User: How can a minibinder grip a site that mixes acidic side chains with aromatic and small nonpolar ones? The target is a CdiI immunity protein domain-containing protein from Bacteroidota, possibly one domain of it.

Target: MNFESEFPQLTQFFGAYFPDADFENLTDKEVVSNYIADCNKSEASKKILKIVKEKELPALINNVEVHWEYVRDEANRYFENSQDALKWLNMIKKELEK

Starting binder: MSKVLKWLEENAPELLDEKIPDEEIAEKIFEIPGLSSEEIVEELREALKYFEDIFPPGKIRKLIVLARKRQ

Co-folded model of the target and the binder:
Amino acid sequence: MNFESEFPQLTQFFGAYFPDADFENLTDKEVVSNYIADCNKSEASKKILKIVKEKELPALINNVEVHWEYVRDEANRYFENSQDALKWLNMIKKELEK
Amino acid sequence: MSKVLKWLEENAPELLDEKIPDEEIAEKIFEIPGLSSEEIVEELREALKYFEDIFPPGKIRKLIVLARKRQ
Repeated sequence: MNFESEFPQLTQFFGAYFPDADFENLTDKEVVSNYIADCNKSEASKKILKIVKEKELPALINNVEVHWEYVRDEANRYFENSQDALKWLNMIKKELEK
Repeated sequence: MSKVLKWLEENAPELLDEKIPDEEIAEKIFEIPGLSSEEIVEELREALKYFEDIFPPGKIRKLIVLARKRQ
């Protein structure tokens, strides 16, 4: 099963919000805030945010060794290894919990 | 309404189906006559301001990402 099938909501979040962050003069924390704001605009998108927070992100963090290169490429981020990706994912988790 | 969304509605409305991959929509958007890549990005940013509630989170934003990659 590929990443996109297993993590559909994270695939859209990572690929749509992070690649342009520097062009938009946004920190990655501000990117997460924008995603939260967008998801809070409807009941359907609130369910998407809940799936990310409760299902997809915890599962990805538990399997970062398998998936870190896809995450790097989808979000257009520099990670040298899975530990770099894990630190980044934990930042996102912390921002989503605020 | 954004020129990009209006063009799609008038000329390729089948691409507004949520099942269509973002990359396929982007390729068609790049074919719109008379719009540069920079103009496409600006029209999509305008669409984001007014129509983000109609689309799933990230749909319009992904099209902007893909349009900027085209440059």

Expert: It has to cover nonpolar surface while offering partners to any charges it shields from water. All structures and changes in binding here come from computation, not measurement. Each design mutates the reference, the best binder so far.

User: What comes of K59T, R61L and K62R?

Expert: In binder helix 4, K59 grazes target Q12, R61 rests on target A16 and Y17 and pairs with D38, and K62 touches target A16 and pairs with E74. Predicted affinity decreases sharply, and no reliable pose emerges. Losing the D38 salt bridge may contribute.

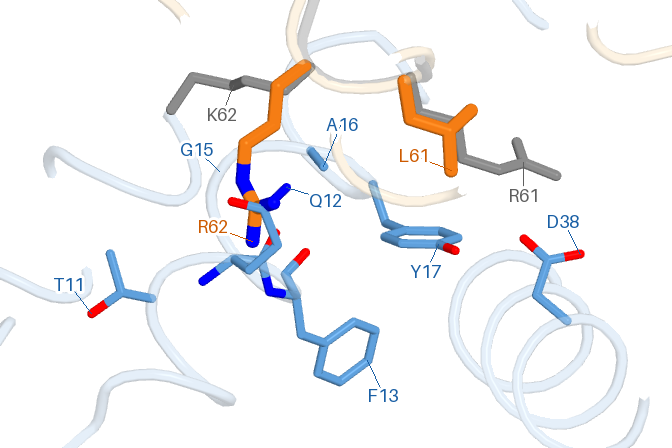
R61L and K62R overlaid on the reference pose near target A16, Y17 and D38, with old side chains gray, new ones orange and target residues blue. These views use one predicted model apiece and draw its polar contacts as dashes; the text counts only contacts that most of the models share.

User: And D22E?

Expert: D22, in helix 2, only brushes target Q12. The mutation is predicted to diminish binding. E22 hydrogen-bonds to Q12, but among other shifts, binder P57 trades target C39 and S45 for D38. That rearrangement may outweigh the new bond.

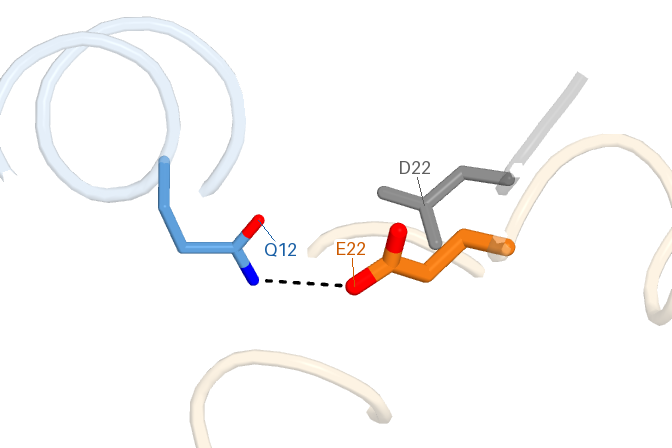
D22E beside target Q12.

User: What about L16K?

Expert: L16, in helix 1, has no steady target contact. Predicted affinity increases, making this the reference. K16 has no steady contact either, but binder E52 no longer sits near the like-charged target D38. Added positive charge may also suit this acidic target.

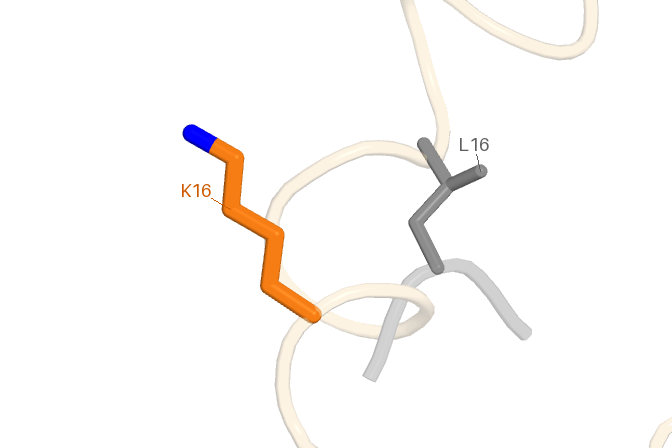
L16K, with the old binder overlaid on the new pose and no target residue nearby.

User: How do D53G, P57K and V65R fare?

Expert: In a binder loop, D53 skims target K41 and P57 nestles against target D38, C39 and S45. V65, in helix 4, covers target A16 and P19. The combination is predicted to be severely damaging. Its pose is uncertain, but long, charged side chains plausibly fit poorly where compact ones sit.

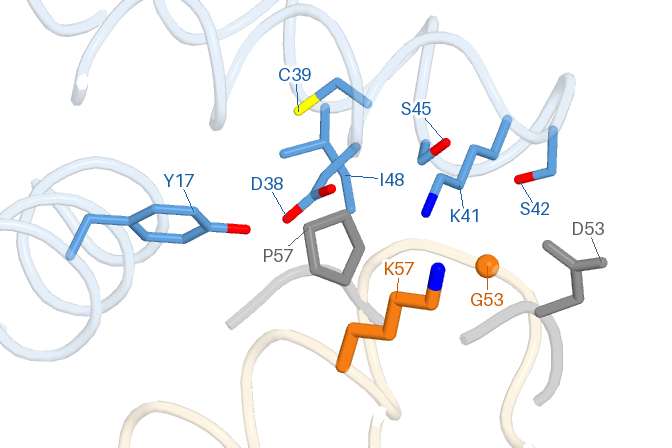
P57K and D53G overlaid on the reference pose near target C39, K41 and S45.

User: And D22Y, R45K and G58L?

Expert: D22 brushes target Q12, R45 in helix 3 pairs with target E24, and the backbone of loop residue G58 hydrogen-bonds to target Q12 and Y17. Predicted affinity decreases greatly, with no dependable pose. Leucine may crowd the close approach that glycine allows, though its effect is not isolated.

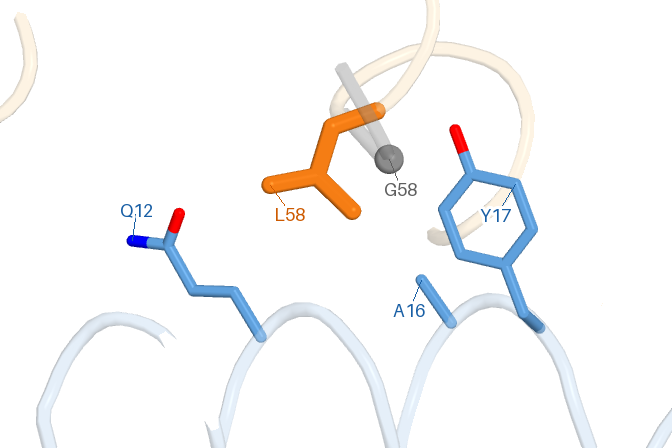
G58L near target Q12, A16 and Y17.

User: What happens with E52D, K59N and V65Y?

Expert: Loop residue E52 forms a salt bridge with target K41, K59 grazes target Q12, and V65 covers target A16 and P19. These mutations are predicted to diminish binding drastically. The binder cannot be placed confidently, perhaps because tyrosine is too bulky for valine's spot.

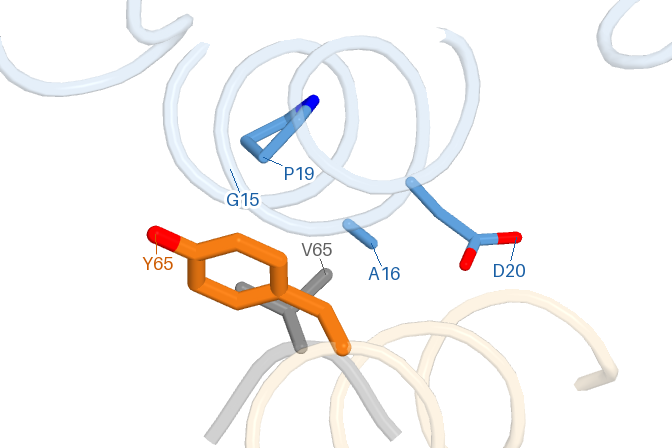
V65Y near target A16 and P19.

User: What about A12D, V41L and P57L?

Expert: A12 and V41, in helices 1 and 3, lack steady contacts, while P57 meets target D38, C39 and S45. Predicted affinity decreases. L57 keeps only D38, and the pose shifts. New contacts form, including binder R45 with target D20, but binder G58 loses both hydrogen bonds and E52 its salt bridge. Proline's rigidity may hold this loop in place.

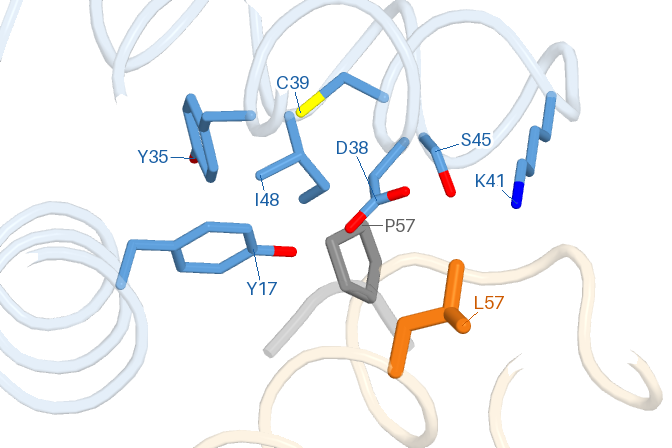
P57L near target D38, C39 and S45.

User: And R61K, K62V and R68E?

Expert: R61 and K62 pair with target D38 and E74, respectively. R68, also in helix 4, lies against target F23 and bridges to D20 and E24. Predicted affinity decreases steeply, leaving no trustworthy pose. Removing positive charges and facing acids with glutamate probably spoils the charge match.

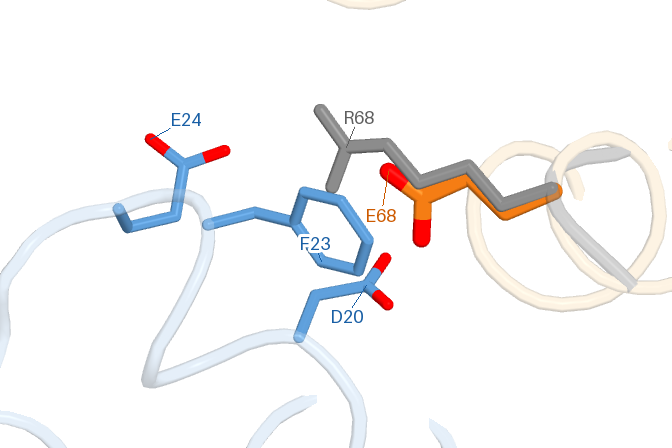
R68E overlaid on the reference pose near target D20, F23 and E24.

User: How do P13E, I20T and I54L fare?

Expert: P13 is in helix 1 and both isoleucines are in loops, all without steady target contact. The trio is predicted to be advantageous and joins L16K in the reference. The new residues also lack steady partners, so contacts do not explain the gain.

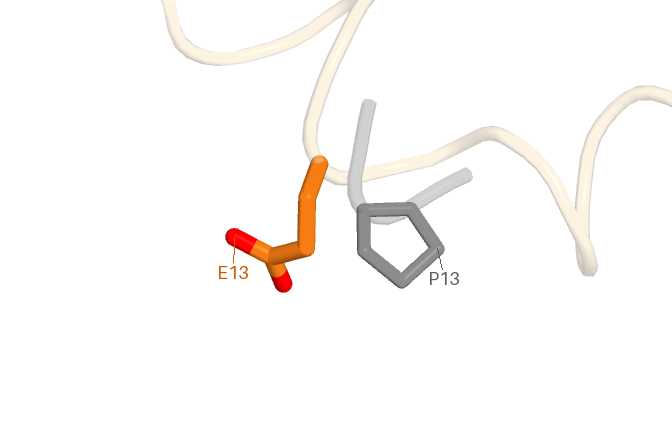
P13E, with no target residue nearby.

User: What comes of L5A, E14L and E52G?

Expert: L5 and E14, in helix 1, make no lasting contact, while E52 leans on target K41 in a salt bridge. This design is predicted to boost binding and becomes the reference. A5 and L14 stay off the interface, G52 hardly reaches K41, and binder V65 loses a contact with target D20. The salt bridge appears dispensable, but the source of the gain is unclear.

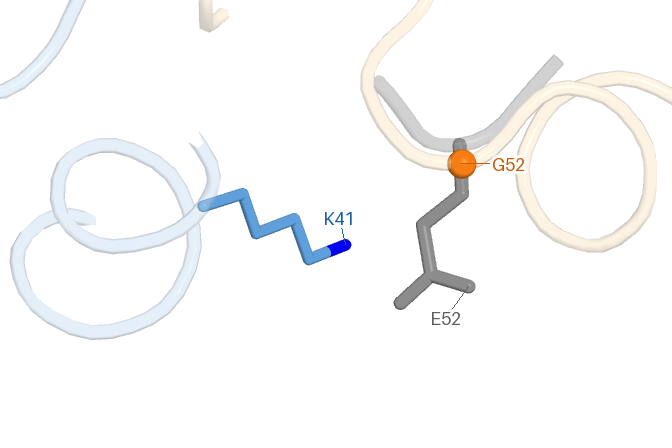
E52G beside target K41.

User: And L15V, D17N and Y50E?

Expert: L15 and D17 in helix 1 and Y50 in helix 3 have no steady target partners. The mutations are predicted to be tolerated, with binding about unchanged, so the reference stays. The replacements likewise find no partners, which may be why they matter little.

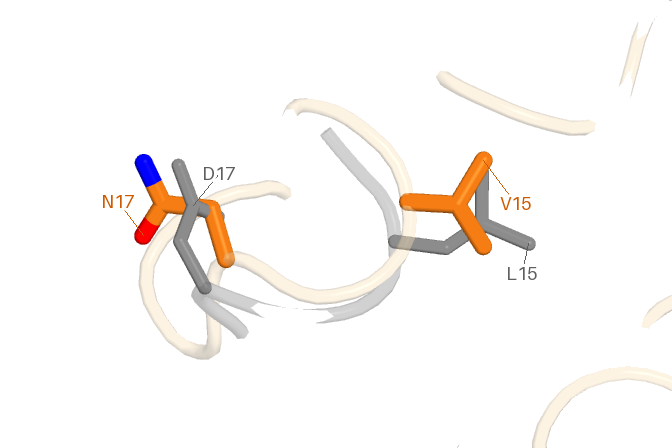
L15V and D17N, with no target residue nearby.

User: What about D22N, G52E and R61L?

Expert: D22 and G52 lightly touch target Q12 and K41, respectively, while R61 engages target A16, Y17 and D38. Predicted affinity decreases sharply, without a credible pose. Leucine cannot pair with D38, so R61L is again a suspect.

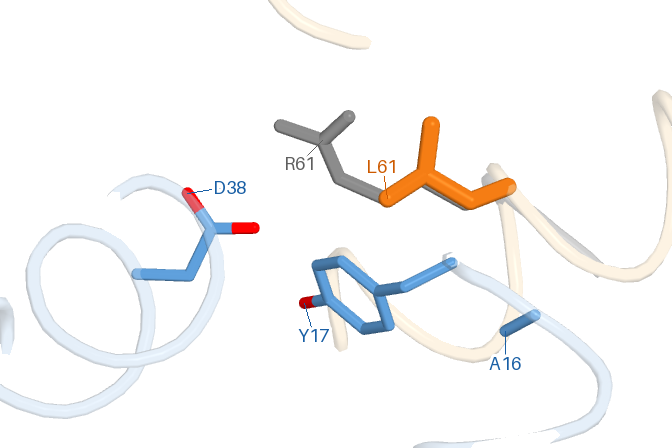
R61L overlaid on the reference pose near target A16, Y17 and D38.

User: What happens with D22T, R45D and K62Y?

Expert: D22 brushes target Q12, while R45 and K62 pair with target E24 and E74. This set is predicted to be highly damaging. No clear pose results, possibly because two salt bridges become impossible and D45 would repel target E24.

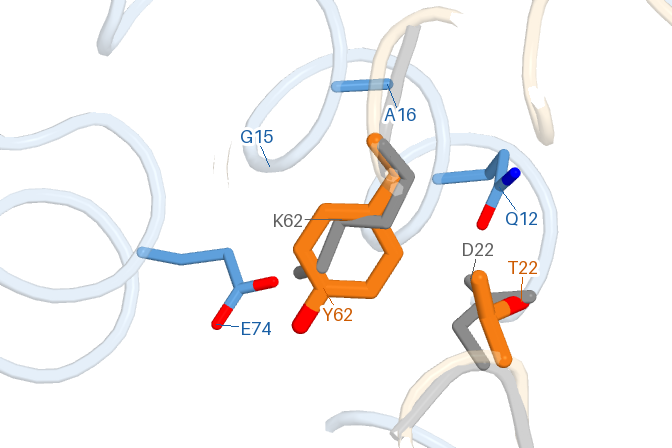
K62Y and D22T overlaid on the reference pose near target Q12, A16 and E74.

User: And R45S, G58V and K59H?

Expert: R45 pairs with target E24, G58 bonds to target Q12 and Y17, and K59 grazes that same Q12. There is a large decrease in predicted affinity, and the pose is unresolved. Serine's lack of charge or valine's branched bulk could each be responsible.

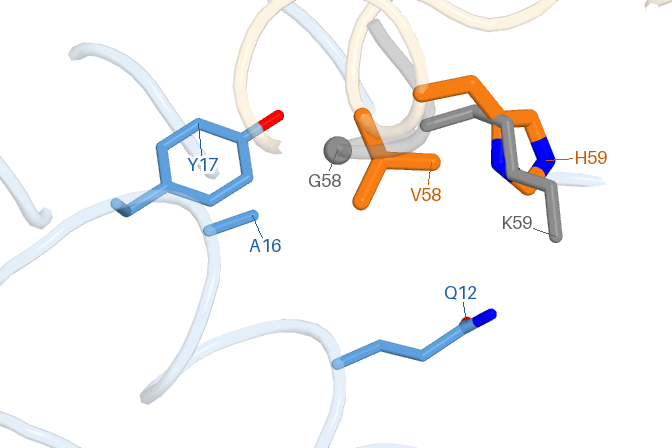
G58V and K59H near target Q12, A16 and Y17.

User: How do R61H, V65M and R68E fare?

Expert: Along helix 4, R61 pairs with target D38, V65 covers target A16 and P19, and R68 bridges to target D20 and E24. The changes are predicted to diminish binding greatly. With no firm pose to inspect, lost salt bridges and repulsion from binder E68 are plausible causes.

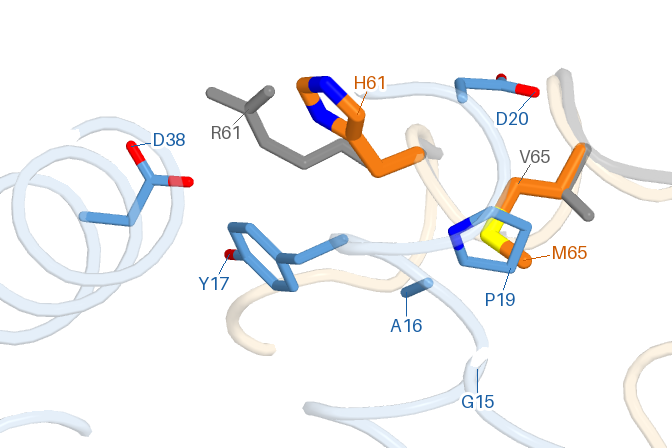
R61H and V65M overlaid on the reference pose near target A16, P19 and D38.

User: What about R61M?

Expert: R61 lies across target A16 and Y17 while pairing with D38. This mutation alone is predicted to be severely damaging, and it yields no reliable pose. Methionine offers a long nonpolar chain without arginine's charged tip, which suggests that packing cannot substitute for the salt bridge.

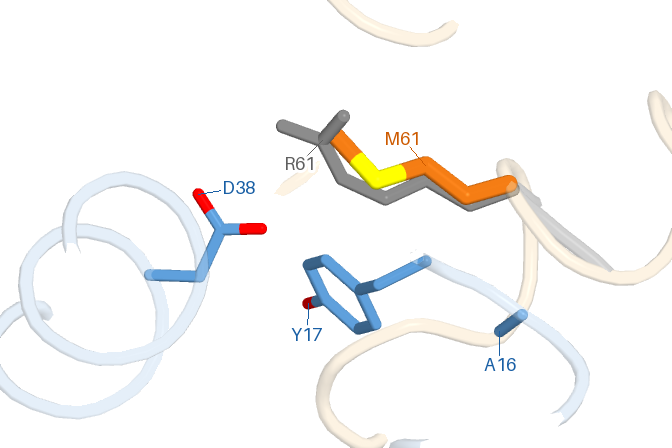
R61M overlaid on the reference pose near target A16, Y17 and D38.

User: Which design is best overall?

Expert: The one carrying L5A, P13E, E14L, L16K, I20T, E52G and I54L: MSKVAKWLEENAELLKDEKTPDEEIAEKIFEIPGLSSEEIVEELREALKYFGDLFPPGKIRKLIVLARKRQ

Its predicted affinity is far higher than the starting binder's, and its interface is modelled with confidence, although none of the new residues makes a substantial target contact.

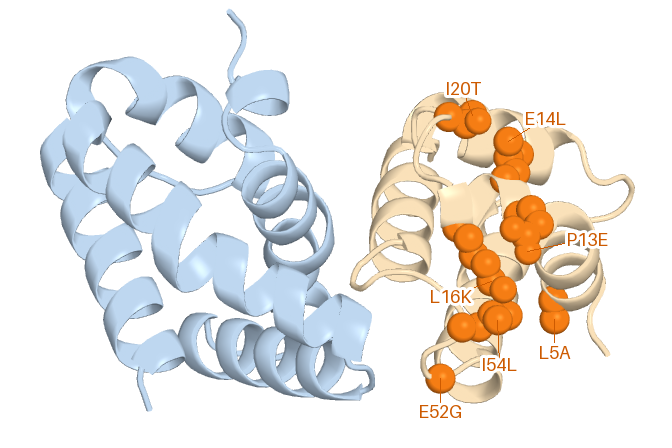
The final complex, with the target pale blue, the binder pale orange and mutated side chains as orange spheres.

User: So what does this target want from a binder?

Expert: The predictions favor positive side chains around a compact, close-fitting center. The clearest case is binder R61, which covers target A16 and Y17 and pairs with D38. Binder R45 pairs with target E24, K62 with target E74, and R68 with target D20 and E24. Compact binder residues supply the close fit: P57 against target C39, S45 and I48, G58 bonding to target Q12 and Y17, and V65 over target A16 and P19. Apart from R61, these positions change only alongside others, so their individual importance is inferred.

The predictions argue against removing or reversing those charges, or enlarging positions 57, 58 and 65. They favor preserving this face and exploring its rim and the scaffold behind it.